User: A lone tryptophan marks this site, amid the strands, helices and loops of a conjugal transfer protein from Enterococcaceae, possibly one domain of it.

The target sequence is: MVIIKNPTISSIPTKSKYKPKVSDSDDTVDAKTTEEIDSFLKRFFKLYPKTNEKKLSYYVTNRALKPINKEYQFLELTSSNYSIKNNQIITQISVKYLDPLTKTIQISEFNLVLQKFKNWIIVK

The starting antibody Fv is: VH: EVQLEESGPELVKPGASVKISCKASGYNSSASIANWLRQKPGQGLEWIGWVLDEKTFYNEKFKDKATLTADTSSSIVYMHLSSLTSDDNAVYFCTRPNYLGAMLYWGEGTLLTVSS VL: DILMTQTPLSLPVSLGDQASISCRSSQSLVDDFGNNYLEWYLQKPGQSPTLLIYKASTRASGVPDRFSGSGSGTDFTLKISRVEAEDLGVYYCFQSYEDPNTFGAGTKLEVK

How should I read the results?

Expert: The structures are predictions, and every verdict on binding is computed from them, not measured. H: and L: mark the antibody's heavy and light chains, each numbered sequentially, and residues without a prefix belong to the target. Each round is compared with the current lead, the best design so far.

User: Round one puts tyrosine in place of L:Phe33, a CDR-L1 residue that rests against Glu36 and hydrogen-bonds to Lys32 through its backbone. What happens?

Expert: The modelled interface improves, making this the current lead. Tyrosine keeps both contacts, so they don't explain the gain, though its hydroxyl may suit this polar helix.

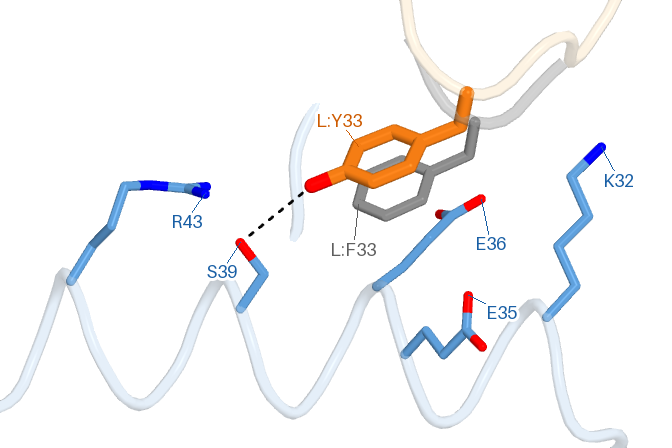
Tyrosine in place of L:Phe33 near Lys32, Glu36, Ser39 and Arg43, with the old side chain gray, the new one orange and target residues blue. Here and below, any dashes link polar atoms that lie close in one sampled model; the text counts only contacts that most of the models share.

User: Nearby, L:Asn35 hydrogen-bonds to Lys32 and Glu36. What about threonine in its place?

Expert: That swap is expected to hurt. The antibody sits differently and threonine makes no lasting contact, probably because it cannot bridge the two charged residues as the longer amide does.

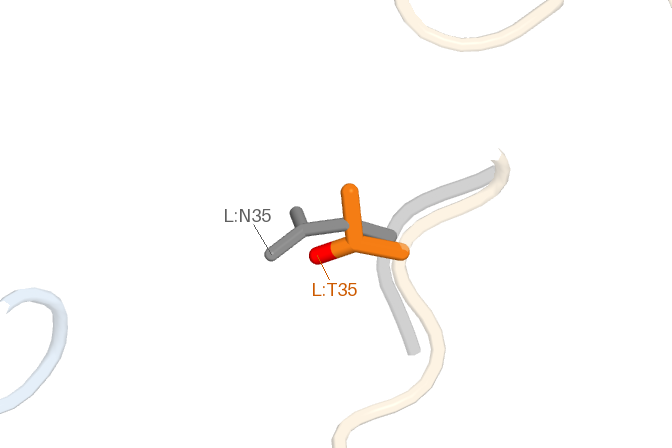
Threonine in place of L:Asn35, with the old binder laid onto the new pose and no target residue close enough to draw.

User: And glutamate in place of L:Lys55, which sits in CDR-L2 without any consistent target contact?

Expert: The modelled interface deteriorates, and the pose becomes uncertain. No lost contact accounts for this charge reversal's cost.

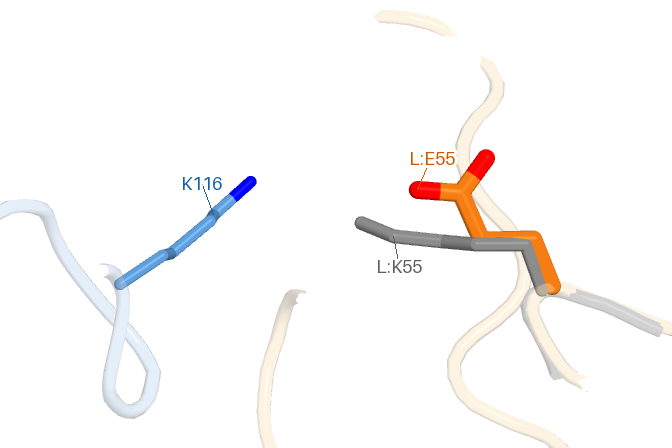
Glutamate in place of L:Lys55 near Lys116, laid onto the earlier pose.

User: Next come asparagine in place of H:Ser29, isoleucine in place of H:Lys55 and aspartate in place of H:Gly101. The serine hydrogen-bonds to Gln88 and Val123, the lysine to Ser57's backbone, and the glycine pairs backbones with Lys116.

Expert: Together they are expected to hurt badly. No reliable pose emerges, and the blame can't be assigned to any one swap.

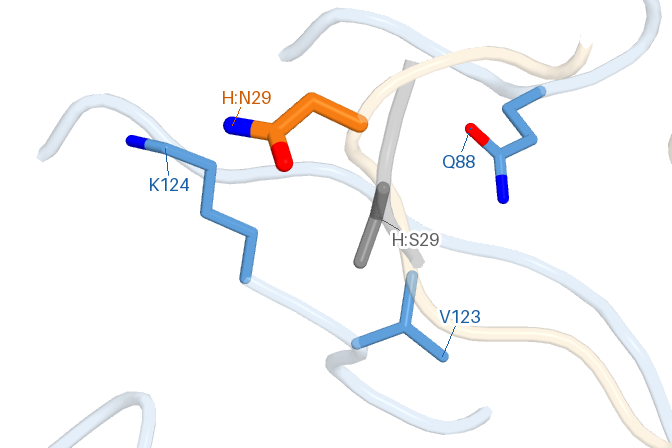
Asparagine in place of H:Ser29 near Gln88, Val123 and Lys124, laid onto the earlier pose.

User: What about just glutamine in place of H:Ser29, the CDR-H1 residue lying against Val123?

Expert: The modelled interface deteriorates sharply, with no dependable pose. Both replacements tried here are larger than serine, which suggests that room is limited.

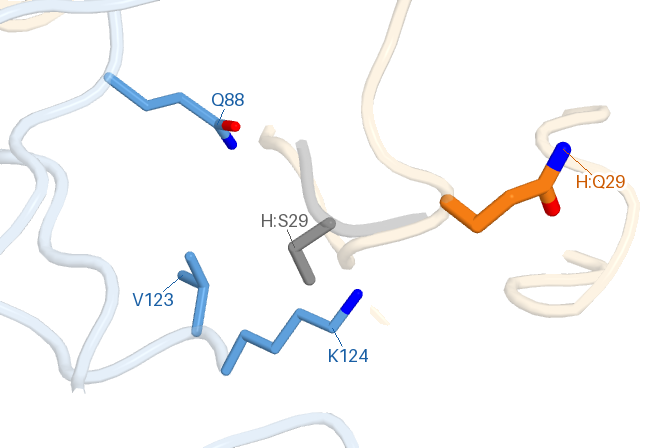
Glutamine in place of H:Ser29 near Gln88, Val123 and Lys124.

User: Round six has tryptophan in place of H:Ala31, asparagine in place of H:Ser32 and asparagine in place of H:Tyr99. The alanine touches Asn62 and the serine hydrogen-bonds to Gln115. The tyrosine lies against Ile84, Asn87, Gln88 and Ile89, pairing backbones with Asn87 and Lys116.

Expert: A large deterioration follows in the modelled interface, and the placement is unclear. Crowding in CDR-H1 and loss of the CDR-H3 ring are both plausible causes.

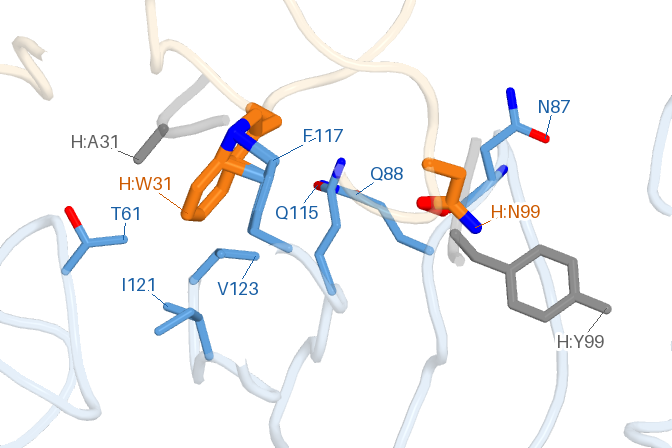
Asparagine in place of H:Tyr99 and tryptophan in place of H:Ala31 near Thr61, Asn87, Gln88, Gln115 and Phe117.

User: How does tyrosine fare in place of H:Pro97, whose backbone hydrogen-bonds to Gln115?

Expert: It is expected to hurt greatly, and no convincing pose remains. Proline may hold the base of CDR-H3 in shape, or the aromatic ring may simply not fit.

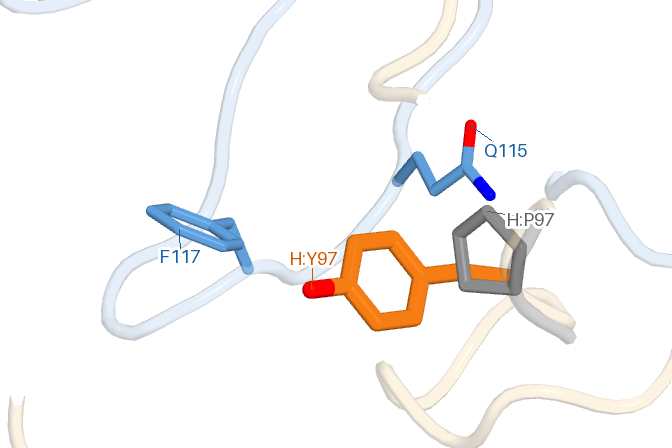
Tyrosine in place of H:Pro97 near Gln115 and Phe117.

User: Now take isoleucine in place of H:Leu100, arginine in place of H:Gly101 and asparagine in place of L:Tyr33. The leucine leans on Trp120, the glycine bonds to Lys116's backbone, and the tyrosine meets Lys32 and Glu36.

Expert: The modelled interface deteriorates severely, leaving the pose unresolved. Both variants that replace this glycine fare poorly, hinting at a tight backbone fit, but neither isolates it.

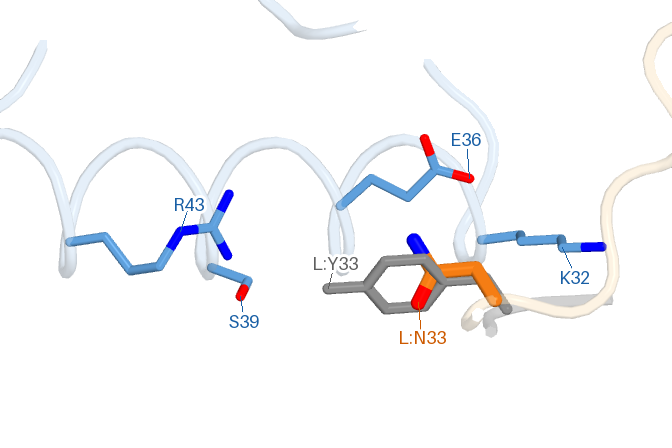
Asparagine in place of L:Tyr33 near Lys32, Glu36, Ser39 and Arg43, laid onto the earlier pose.

User: What of phenylalanine in place of H:Tyr99, the ring set against Ile84, Asn87, Gln88 and Ile89?

Expert: This is expected to hurt, and the pose is again uncertain. Only the hydroxyl is removed, so it seems to matter, although the contacts show no bond for it.

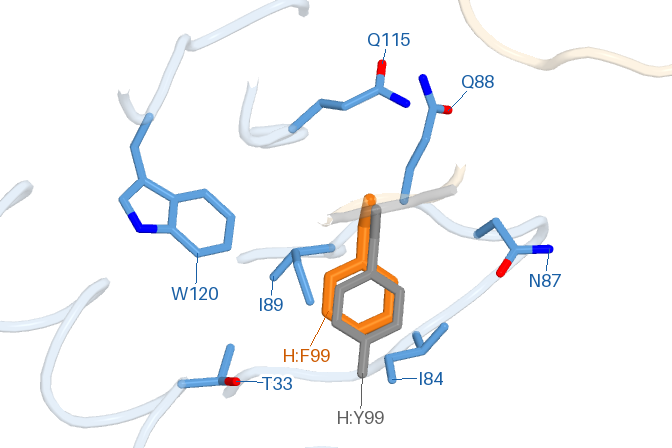
Phenylalanine in place of H:Tyr99 near Ile84, Asn87, Gln88, Ile89 and Trp120.

User: Round ten brings asparagine in place of H:Asp53, arginine in place of H:Lys55 and tyrosine in place of L:Asp99. The CDR-H2 pair hydrogen-bond to the backbones of Asn62 and Ser57 respectively, while L:Asp99 forms a salt bridge with Lys118.

Expert: The modelled interface improves, and all three swaps enter the current lead. H:Asn53 hydrogen-bonds to Thr61 and Asn62, H:Arg55 grazes Ser57, Tyr58 and Ile121, and L:Tyr99 lies along Lys118. The pose shifts, bringing H:Leu52 onto Phe117 and rearranging CDR-H1's contacts. An amide, which both donates and accepts hydrogen bonds, may suit the Thr61 loop, but no swap earns the credit alone.

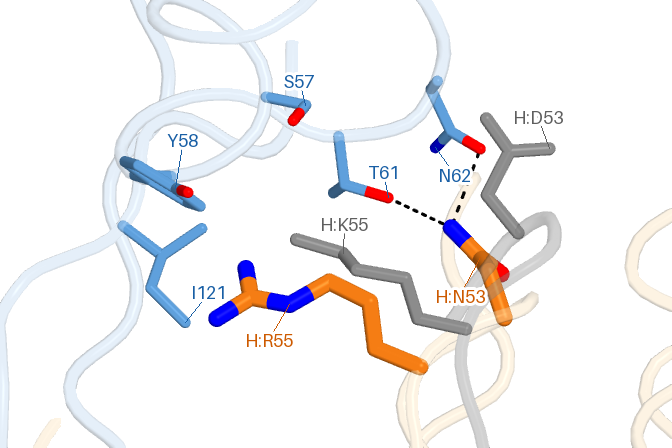
Arginine in place of H:Lys55 and asparagine in place of H:Asp53 near Ser57, Tyr58, Thr61, Asn62 and Ile121.

User: Then there are leucine in place of H:Arg55, leucine in place of H:Asn98 and serine in place of H:Tyr105. The arginine has only those glancing contacts, the asparagine's backbone bonds to Gln115, and the tyrosine touches and hydrogen-bonds to Asn87.

Expert: The combination is expected to hurt substantially. Without a trustworthy pose, the cause stays open.

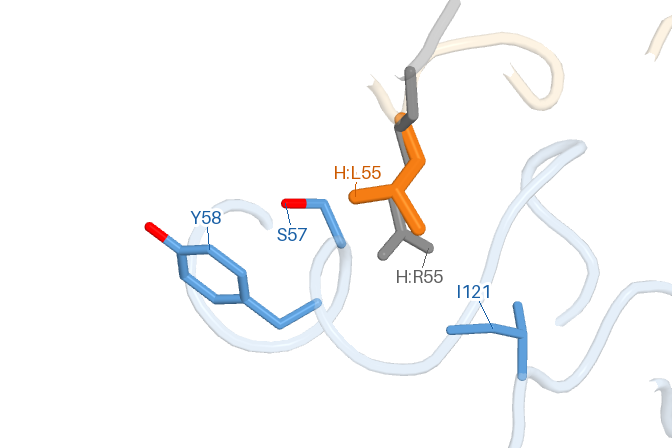
Leucine in place of H:Arg55 near Ser57, Tyr58 and Ile121.

User: In CDR-L1, L:Tyr37 presses against Lys116 and hydrogen-bonds to it. What does leucine do in its place?

Expert: It is expected to help, and it joins the current lead. Leucine makes no persistent contact, and L:Tyr33 loses a hydrogen bond to Ser39. However, L:Asp31 no longer sits close to the like-charged Glu36, so eased repulsion may contribute.

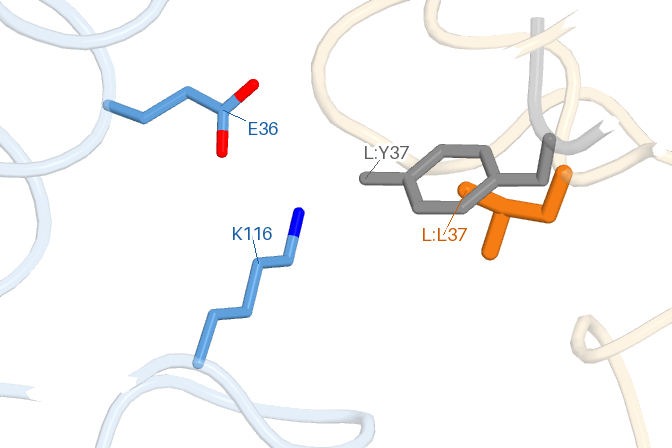
Leucine in place of L:Tyr37 near Glu36 and Lys116.

User: And leucine in place of H:Asn53, which hydrogen-bonds to Thr61 and Asn62?

Expert: Here the modelled interface deteriorates. Leucine still touches Asn62, but its nonpolar side chain cannot make those bonds, which likely explains the loss.

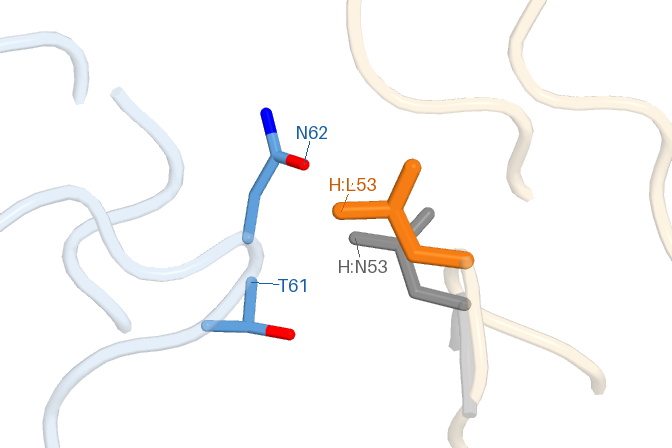
Leucine in place of H:Asn53 near Thr61 and Asn62.

User: What about serine alone in place of H:Tyr105, the partner of Asn87?

Expert: The modelled interface is essentially unchanged, so the current lead keeps tyrosine. Serine loses Asn87 and L:Asp31 again approaches Glu36, but new contacts of H:Leu52 with Val123 and H:Arg55 with Thr61 may compensate. Round eleven's loss therefore probably involves its other swaps.

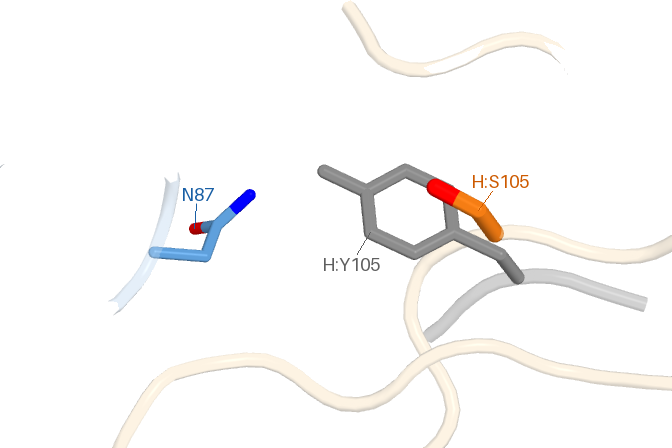
Serine in place of H:Tyr105 near Asn87.

User: How about threonine in place of H:Asn53, with its bonds to Thr61 and Asn62?

Expert: Threonine is expected to hurt. Like leucine, it touches Asn62 without hydrogen-bonding to either residue, suggesting that the polar group also needs the right reach.

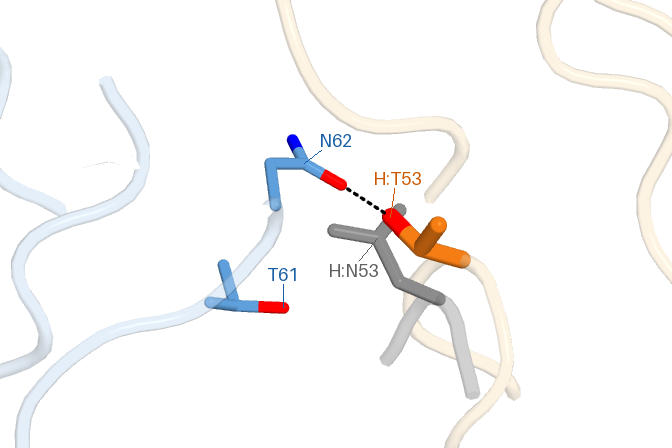
Threonine in place of H:Asn53 near Thr61 and Asn62.

User: Which design comes out best overall?

Expert: The one from round twelve, carrying L:Tyr33, L:Leu37, L:Tyr99, H:Asn53 and H:Arg55. Its modelled interface improves greatly on the start, though the prediction is only moderately confident.

Its sequence is: VH: EVQLEESGPELVKPGASVKISCKASGYNSSASIANWLRQKPGQGLEWIGWVLNERTFYNEKFKDKATLTADTSSSIVYMHLSSLTSDDNAVYFCTRPNYLGAMLYWGEGTLLTVSS VL: DILMTQTPLSLPVSLGDQASISCRSSQSLVDDYGNNLLEWYLQKPGQSPTLLIYKASTRASGVPDRFSGSGSGTDFTLKISRVEAEDLGVYYCFQSYEYPNTFGAGTKLEVK

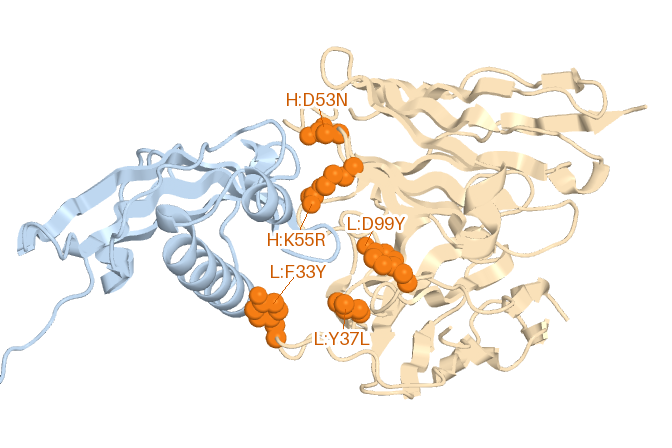
The whole final complex, with the target pale blue, the binder pale orange and side chains that differ from the start as orange spheres.

User: So what does this target want from a binder?

Expert: The predictions favor a CDR-H3 that keeps H:Pro97, sets H:Tyr99 against Ile84 and Ile89, and pairs backbones with Lys116. H:Leu100 covers Trp120, while H:Ile33 and H:Trp50 meet Phe117, though none of these three is tested alone.

Around that core, they favor a small serine at H:29 beside Gln88, asparagine at H:53 for Thr61 and Asn62, and asparagine at L:35 for Lys32 and Glu36. Tyrosine is preferred to phenylalanine at L:33, and leucine to tyrosine at L:37. H:Arg55 and L:Tyr99 have support only as part of a group, and H:Tyr105 appears replaceable.

They argue against bulk at H:29 or H:97, removing the H:Tyr99 hydroxyl, glutamate at L:55, and trading either bridging asparagine for a side chain that cannot make its hydrogen bonds.